The target is the response regulatory domain of the Escherichia coli sensor histidine kinase RcsC.

Target sequence: MILVVDDHPINRRLLADQLGSLGYQCKTANDGVDALNVLSKNHIDIVLSDVNMPNMDGYRLTQRIRQLGLTLPVIGVTANALAEEKQRCLESGMDSCLSKPVTLDVIKQTLTLYA

Starting antibody Fv, with heavy chain (HC) and light chain (LC) each numbered sequentially: VH: EVQLVESGGGLVQPGGSLRLSCAASGFTLSDYDTNWVRQAPGKGLEWVGEIQSKFRGSTTHYAESVKGRFTISRDDSKNSLYLQMNSLKTEDTAVYYCARRPLFVPDGNRKKNGEAPWGQGTTVTVSS VL: DIVMTQTPLSLSVTPGQPASISCKSSQSFDEPEYLGYINWVLQKPGQSPQRLIYEASKRDSGVPDRFSGSGSGTDFTLKISRVEAEDVGVYYCMQSAEGFTFGQGTKLEIK

Here is the predicted structure of the unmutated complex.
């Protein structure tokens, strides 16, 4: 079960559809607060989270997940492809960070590492 | 061939309840997101709600106009979708359709797996 | 919520003449893959809706090549190069990314 966290409705749908085509089950959330609610009610194996979101961004969401003692993989998704943004993702406790636009091949490769 | 067939429409008084059914054939309903769409007399198409595939946890979402009054469910053993309508209002008078959302498919078979069937519709009339 | 706005709401066309319908979305579909969520639907008199165009520009099975879809971002267009009598009905643009949201519909009639 993968949790997709993204405030962009079209991108959230696209990621979910891409995951479905690869045979993964998924749930969605529209920000970090919503994601914590989904995590509290469901068994989630991997979090795929956009970094920039209102209410609770991907960095803060990851910090909260780690503060709760959860060690599940958290994979960030960002429009900013710079190495400094990737470092910020890792410093927040994320396991890796993907650059938008996220292709089906990149999703497949990334998830194979954490399956 | 993929098909959707609605049933259960009828005449009901305001405040009443009615349950619509949508029977699927030629495909497994729980593999897809499925939607209810309605059309009031002389009006356009209006989304009512969805139930997402079993791979999405069968999560439901509703239009604000029906939230709290309508409930979407699916019975996988009967390959059927349901719309339970409570506290009906005259503005709920419409033809109700079920419609399948096509699967995203990354290869050249997208058209075959991407069919978007609609049912024929069932009429609900809410009148005193 | 993604709002779809159609113009015109009504067309009266002489057979053999072209027709054009515009659709504007409140959300930009600015990546190529987002176009997968843009559709055109035709409802003929007395019939259920049927998909006409998918992925903004691709004709569904059995749709004549006089129908063409185009657009990206917020602006989408359906064109009929030569209107025929069987083309009468109501045309809707729709998005399928966040529920189903429809334009108001464009009623096509023959003069």
């Amino acid at each position: 079960m993968i949790l997709v966290v993204d405030d962009h409705p079209i991108n959230r749908r696209l990621l979910a559809d891409q995951l479905g085509s690869l045979g993964y089950q998924c749930k969605t959330a529209n920000d970090g607060v919503d994601a914590l609610n989904v995590l509290s009610k469901n068994h989630i194996d991997i979090v795929l989270s956009d970094v920039n979101m209102p209410n609770m961004d991907g960095y803060r969401l990851t910090q909260r997940i780690r503060q709760l003692g959860l060690t599940l993989p958290v994979i960030g998704v960002t429009a900013n492809a710079l190495a400094e943004e990737k470092q910020r993702c890792l410093e927040s406790g994320m396991d890796s960070c993907l650059s938008k636009p996220v292709t089906l091949d990149v999703i497949k490769q990334t998830l194979t590492l954490y399956a | 061939e993929v098909q959707l067939v609605e049933s259960g429409g009828g005449l009901v008084q305001p405040g009443g309840s009615l349950r619509l059914s949508c029977a699927a054939s030629g495909f497994t309903l729980s593999d897809y997101d499925t939607n209810w769409v309605r059309q009031a007399p002389g009006k356009g198409l209006e989304w009512v709600g969805e139930i997402q595939s079993k791979f999405r946890g069968s999560t439901t979402h509703y239009a604000e106009s029906v939230k709290g009054r309508f409930t979407i469910s699916r019975d996988d053993s009967k390959n059927s979708l349901y719309l339970q309508m409570n506290s009906l209002k005259t503005e709920d008078t419409a033809v109700y359709y079920c419609a399948r959302r096509p699967l995203f498919v990354p290869d050249g078979n997208r058209k075959k797996n991407g069919e978007a069937p609609w049912g024929q519709g069932t009429t609900v009339t809410v009148s005193s | 919520d993604i709002v779809m706005t159609q113009t015109p709401l009504s067309l009266s066309v002489t057979p053999g003449q072209p027709a054009s319908i515009s659709c504007k979305s409140s959300q930009s579909f600015d990546e190529p893959e987002y176009l997968g969520y843009i559709n055109w639907v035709l409802q003929k008199p007395g019939q259920s809706p049927q998909r006409l165009i998918y992925e903004a520009s691709k004709r569904d099975s059995g749709v004549p090549d006089r129908f063409s879809g185009s657009g990206s971002g917020t602006d989408f267009t359906l064109k009929i190069s030569r209107v025929e009598a069987e083309d009468v009905g109501v045309y809707y643009c729709m998005q399928s990314a966040e529920g189903f949201t429809f334009g108001q519909g464009t009623k096509l009639e023959i003069k």

Nothing here comes from measurement, and every structure and outcome is a prediction.

The first mutant changes LC tyrosine 37 to phenylalanine, and predicted binding is unchanged. The CDR-L1 ring still lies against target Ile10, Arg13 and Leu14, but without its hydroxyl it loses hydrogen bonds to target Asp17 and the Leu14 backbone. The contacts do not explain why this costs so little. The starting design remains the running best.

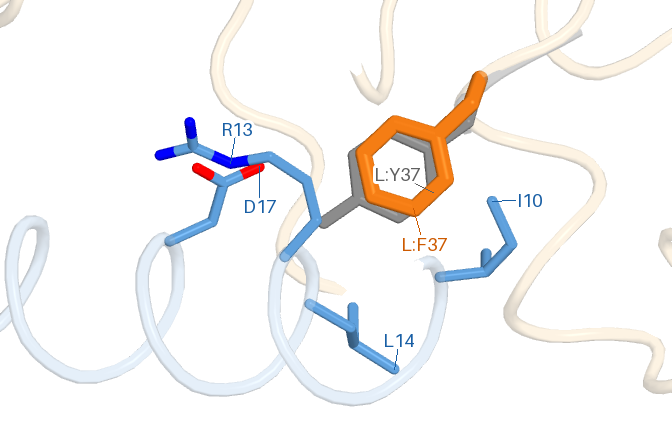
LC tyrosine 37 to phenylalanine, with the old side chain gray, the new one orange, and target Ile10, Arg13, Leu14 and Asp17 blue. In every panel, a dashed line is a polar contact in that particular model; some don't hold up in repeat predictions, and the text doesn't count them.

Pairing HC arginine 56 to histidine with LC glutamate 33 to aspartate leaves predicted binding about the same. HC His56 removes a positive charge near target Arg13 and hydrogen-bonds to the target's Ala16 backbone, but no longer reaches its Cys26. LC Asp33 keeps the contact with target Leu14. Gains and losses may cancel, and neither replacement is kept.

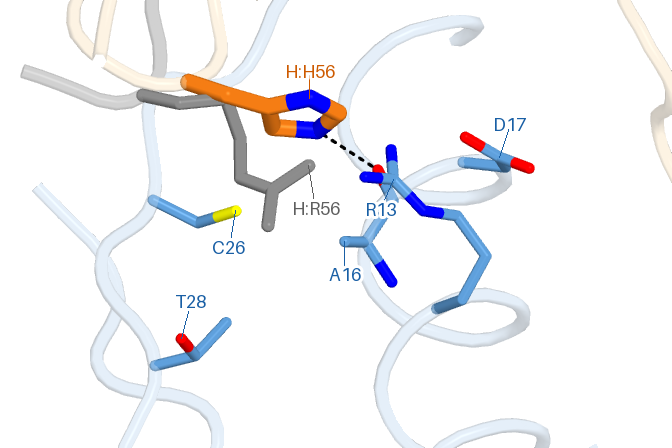
HC arginine 56 to histidine, beside target Arg13, Ala16 and Cys26.

With HC arginine 56 to phenylalanine, predicted binding is probably reduced. The ring retains contact with target Ala16 and Cys26 and rests against target Arg13 without repelling it. Since neither histidine nor phenylalanine helps, the like charge seems to be no great burden, and this position may prefer a polar side chain.

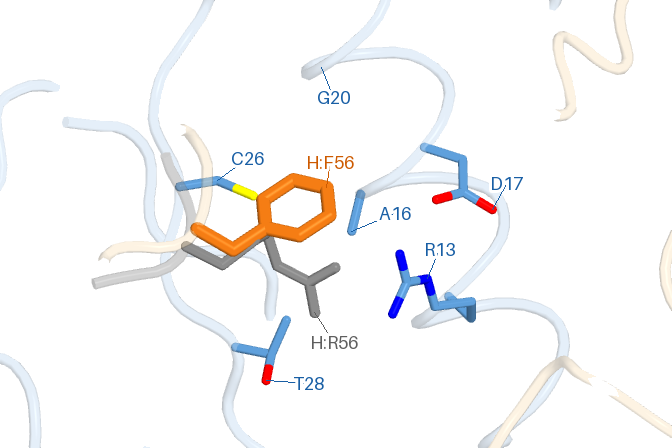
HC arginine 56 to phenylalanine, near target Arg13, Ala16 and Cys26.

Changing LC glycine 36 to leucine is expected to enhance affinity slightly. Glycine has no lasting target contact, and leucine only grazes target Leu14. Elsewhere, HC Phe55 gains contact with target Gly20 and Gly23, and HC Leu103 with target Asp17. The benefit may come from a less flexible CDR-L1 or a little extra hydrophobic cover. This mutant becomes the running best.

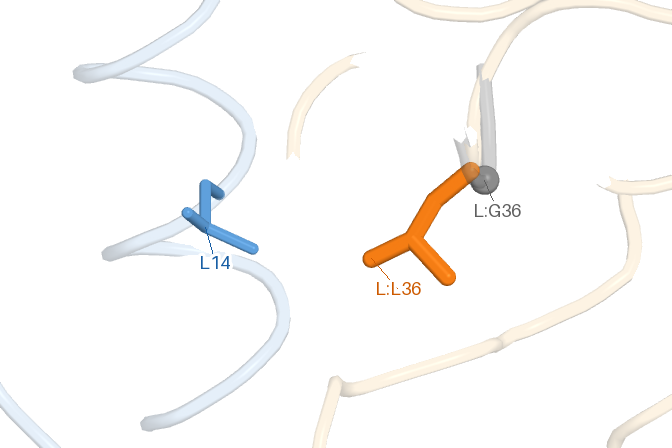
LC glycine 36 to leucine, next to target Leu14.

When LC tyrosine 37 to phenylalanine is repeated on this background, predicted binding is reduced. As before, the ring keeps its packing while the hydrogen bonds to target Asp17 and the Leu14 backbone disappear. The same replacement is neutral beside LC Gly36, so the hydroxyl's value appears to depend on its neighbor, perhaps because a loop carrying LC Leu36 adjusts less easily.

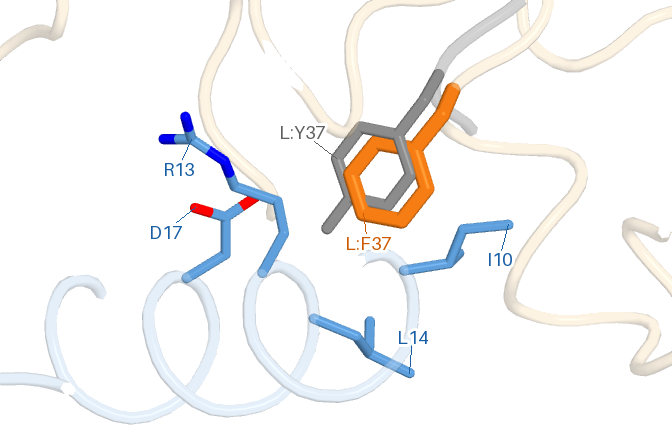
LC tyrosine 37 to phenylalanine, among target Ile10, Arg13, Leu14 and Asp17.

The next mutant combines LC tyrosine 34 to isoleucine with LC serine 96 to aspartate, and predicted binding is unchanged. LC Tyr34 spans target His8, Ile10 and Asn11, of which the smaller isoleucine meets only Ile10. Neither side chain at LC position 96 holds a target contact. The narrower footprint is tolerated in this pairing, but the running best stays.

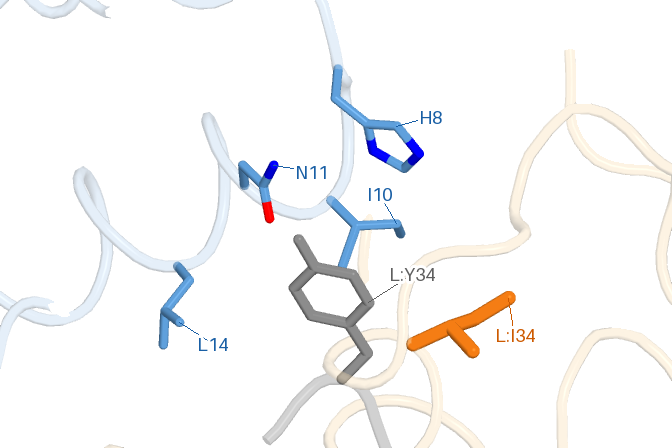
LC tyrosine 34 to isoleucine, with target His8, Ile10, Asn11 and Leu14.

Together, HC aspartate 33 to glutamine and LC glutamate 98 to aspartate are expected to reduce affinity slightly. The salt bridge from HC Asp33 to target Arg13 gives way to a hydrogen bond. LC Asp98 settles against target Pro9, whereas glutamate only brushes target Pro9 and Arg12. The lost charge pair is a plausible cause, though neither replacement is tested alone.

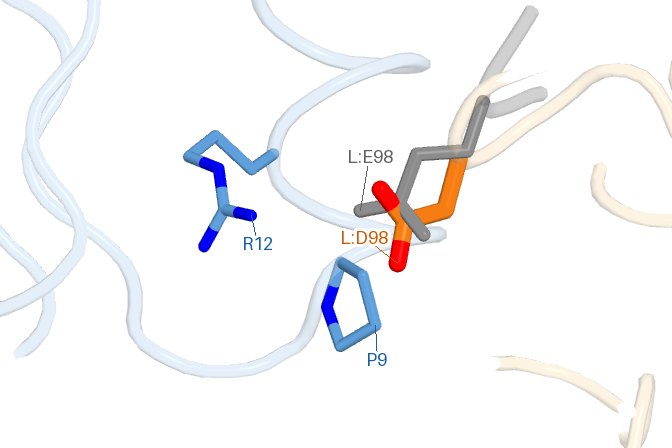
LC glutamate 98 to aspartate, beside target Pro9 and Arg12.

Predicted binding is unchanged by HC leucine 103 to arginine. This CDR-H3 leucine lies on Asp17 and Ser21 of a target helix. Arginine finds no stable partner, even with that acidic residue nearby. The leucine's contacts therefore seem dispensable, or are offset by others such as a salt bridge gained between HC Glu50 and target Arg13. Leucine stays.

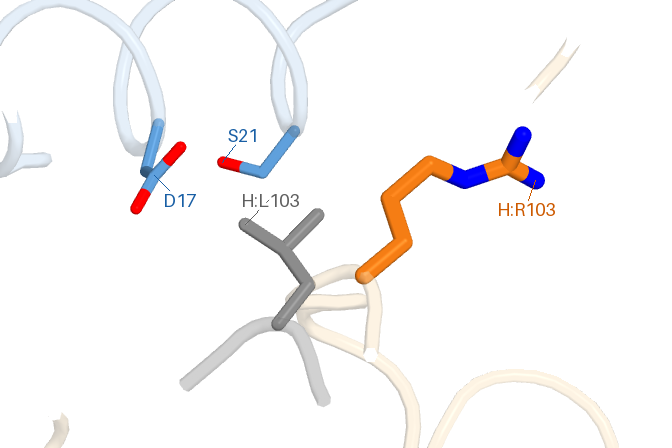
HC leucine 103 to arginine, with target Asp17 and Ser21.

Switching HC phenylalanine 55 to tyrosine is expected to reduce affinity. This CDR-H2 residue keeps its backbone hydrogen bond with target Cys26 and its packing against target Gly20 and Gly23, and adds target Tyr24 and Gln25. However, HC Val105 loses target Asp17 and Gln18, and HC Pro106 trades target Leu14 for Leu104. The broader local contact may come at the expense of the CDR-H3 fit.

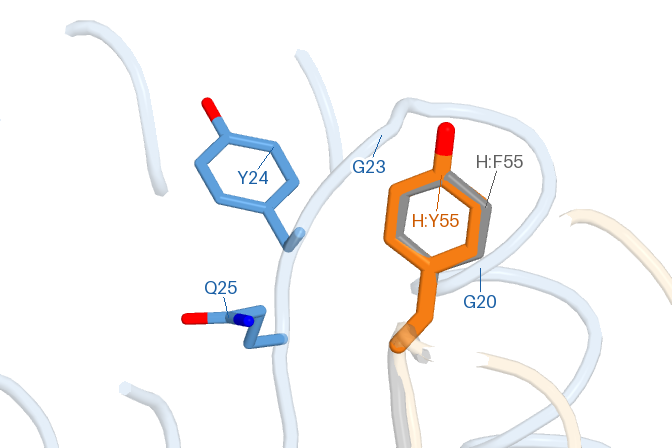
HC phenylalanine 55 to tyrosine, alongside target Gly20, Gly23, Tyr24 and Gln25.

For HC phenylalanine 55 to serine plus LC tyrosine 37 to phenylalanine, predicted binding is greatly reduced. Serine preserves the backbone bond with target Cys26 but leaves target Gly20 and Gly23 behind, and LC Phe37 again lacks the hydroxyl's hydrogen bonds. The drop exceeds that for LC Phe37 alone, suggesting that so short a side chain at HC position 55 adds to the cost.

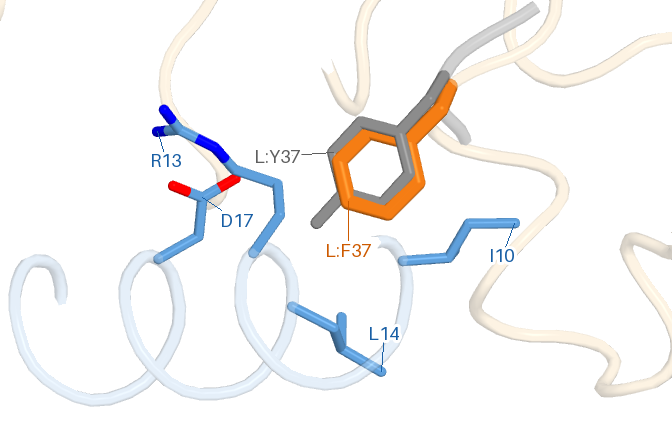
LC tyrosine 37 to phenylalanine, against target Ile10, Arg13, Leu14 and Asp17.

The replacement of LC alanine 97 to glutamate is expected to reduce affinity sharply. In the running best, this CDR-L3 alanine lightly touches target Ile10 and Arg13. The mutant cannot be placed reliably on the target, so its contacts offer no explanation. There may be too little room for glutamate, however attractive the nearby positive charge.

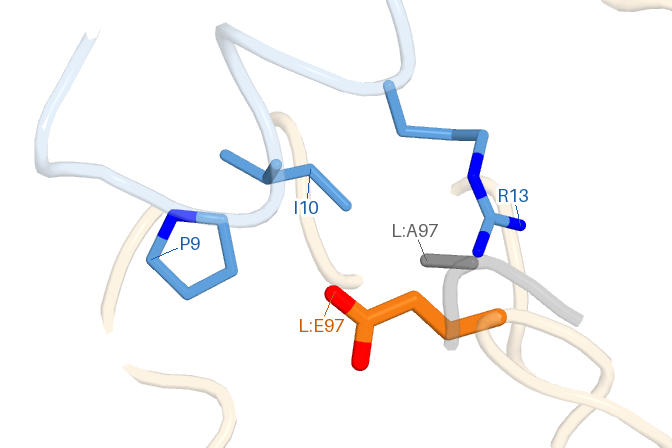
LC alanine 97 to glutamate, with target Pro9, Ile10 and Arg13.

Combining LC tyrosine 34 to isoleucine with LC tyrosine 37 to phenylalanine leaves predicted binding greatly reduced. LC Ile34 gives up target His8 and Asn11 and only skims target Ile10, while LC Phe37 packs without hydrogen bonding. Isoleucine is tolerated in the earlier pair that retains LC Tyr37, so one tyrosine may partly cover for the loss of the other.

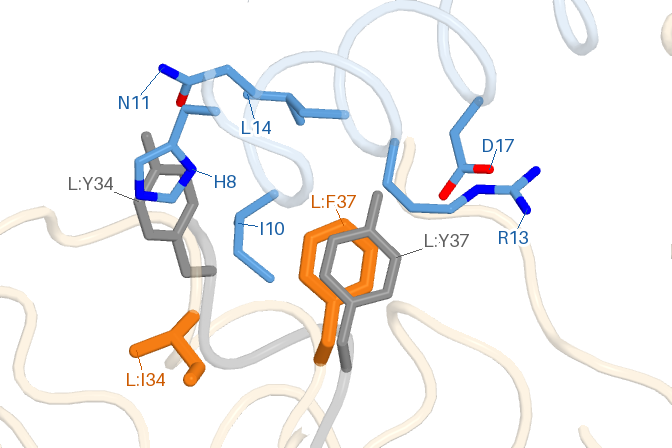
LC tyrosine 34 to isoleucine and LC tyrosine 37 to phenylalanine, with target His8, Ile10, Asn11, Leu14 and Asp17.

Another mutant carries LC phenylalanine 29 to tyrosine and LC tyrosine 34 to glycine, and its predicted binding is much reduced. Both original rings meet target Ile10, and LC Tyr34 also covers target His8 and Asn11. No dependable binding arrangement emerges for the mutant. Removing a whole aromatic side chain seems the likelier cause, but the two effects cannot be separated.

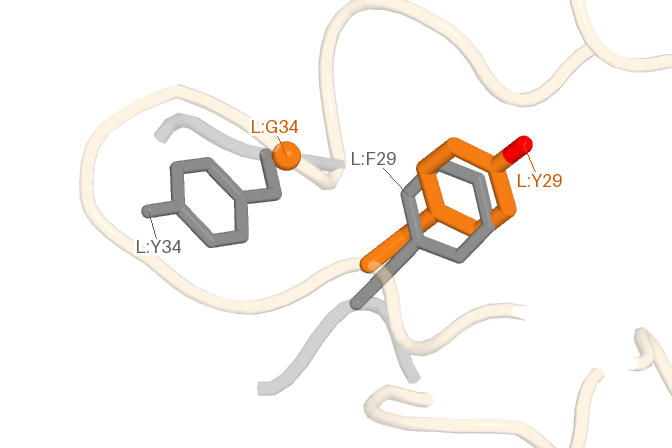
LC phenylalanine 29 to tyrosine and LC tyrosine 34 to glycine, with the old binder laid onto the new pose and no target residue close enough to draw.

With HC phenylalanine 55 to lysine, predicted binding is improved. The backbone bond with target Cys26 persists, and the side chain moves from target Gly20 and Gly23 to Gln25. HC Thr59 gains a hydrogen bond to target Lys27, and HC Glu50 a salt bridge to target Arg13. Tyrosine also reaches target Gln25, so that contact alone is unlikely to explain the gain. A long, flexible side chain may let CDR-H2 seat better than a ring or serine does. The running best now carries HC Lys55 and LC Leu36.

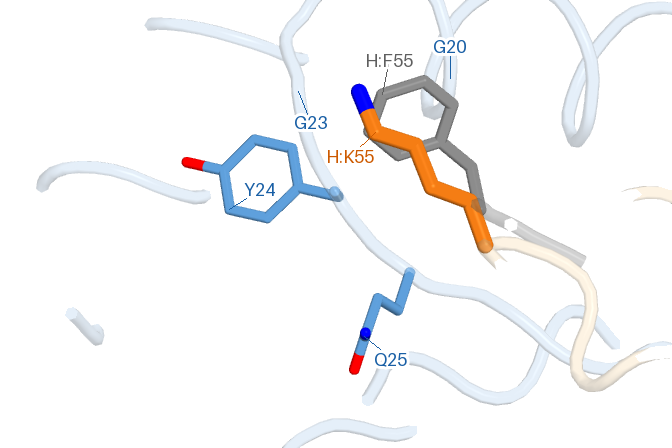
HC phenylalanine 55 to lysine, alongside target Gly20, Gly23, Tyr24 and Gln25.

Changing HC phenylalanine 104 to leucine leaves predicted binding unchanged. The ring covers target Asp17, Gln18 and Ser21, and leucine retains all but Gln18. A smaller hydrophobic group appears sufficient here but offers no advantage, so phenylalanine stays.

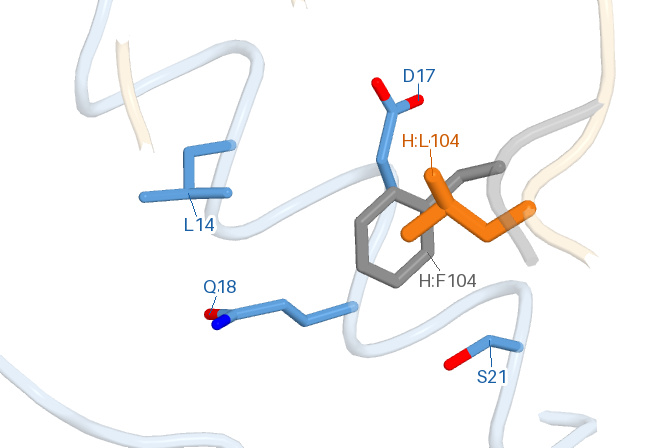
HC phenylalanine 104 to leucine, near target Asp17, Gln18 and Ser21.

HC lysine 111 to leucine, made together with LC serine 96 to threonine, is expected to enhance affinity. The lysine has no persistent target contact, whereas leucine nestles against target Asp17, Gln18 and Leu104. Nearby, HC Asn109 gains hydrogen bonds to the backbone of target Leu104 and Asp105. LC Thr96, like serine, only grazes target Arg13. The contacts point to the new hydrophobic packing, although no mutant isolates it. Both replacements are kept.

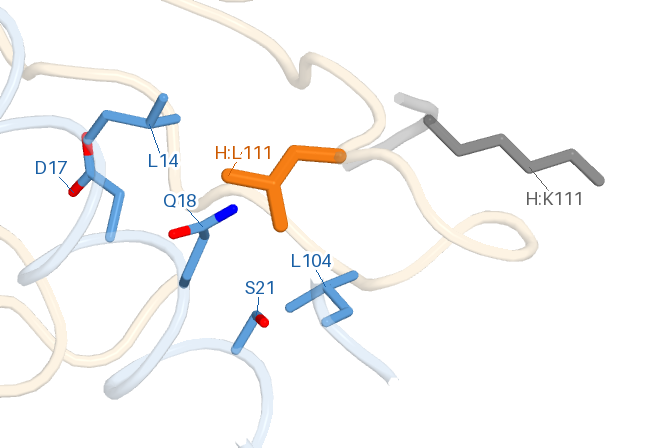
HC lysine 111 to leucine, with target Asp17, Gln18 and Leu104 and the old binder laid onto the new pose.

The best design overall carries HC Lys55, HC Leu111, LC Leu36 and LC Thr96. Its predicted binding is greatly improved over the start, and its interface is modelled with confidence.

Final sequence: VH: EVQLVESGGGLVQPGGSLRLSCAASGFTLSDYDTNWVRQAPGKGLEWVGEIQSKKRGSTTHYAESVKGRFTISRDDSKNSLYLQMNSLKTEDTAVYYCARRPLFVPDGNRLKNGEAPWGQGTTVTVSS VL: DIVMTQTPLSLSVTPGQPASISCKSSQSFDEPEYLLYINWVLQKPGQSPQRLIYEASKRDSGVPDRFSGSGSGTDFTLKISRVEAEDVGVYYCMQTAEGFTFGQGTKLEIK

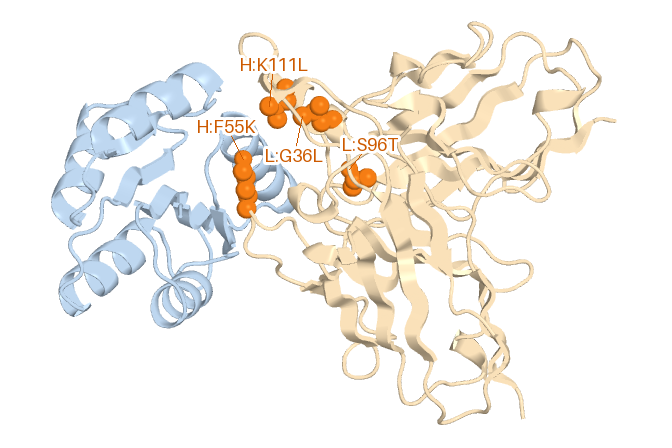
The final complex, with the target pale blue, the binder pale orange and the side chains that differ from the start as orange spheres.

The predictions favor a binder that follows the target helix from Pro9 to Ser21. Target Ile10 suits aromatic cover from LC Phe29, Tyr34 and Tyr37, with the tyrosines also covering target Leu14 and hydrogen-bonding to target Asn11 and Asp17. The helix's charges suit opposite partners: HC Asp33 and Glu50 for target Arg13, LC Glu98 for target Arg12, and HC Arg101 for target Asp17.

Around this core, the models favor flexible lysine at HC position 55, whose backbone pairs with target Cys26, and mildly prefer leucine to glycine at LC position 36. They also favor hydrophobic HC Leu111, tested only with LC Thr96, in an arrangement where HC Asn109 holds the backbone of target Leu104 and Asp105.

The predictions argue against glutamate in place of the small LC Ala97, stripping down the CDR-L1 tyrosines, and tyrosine at HC position 55. Less certainly, they disfavor serine there, phenylalanine at HC position 56 and loss of the charge on HC Asp33.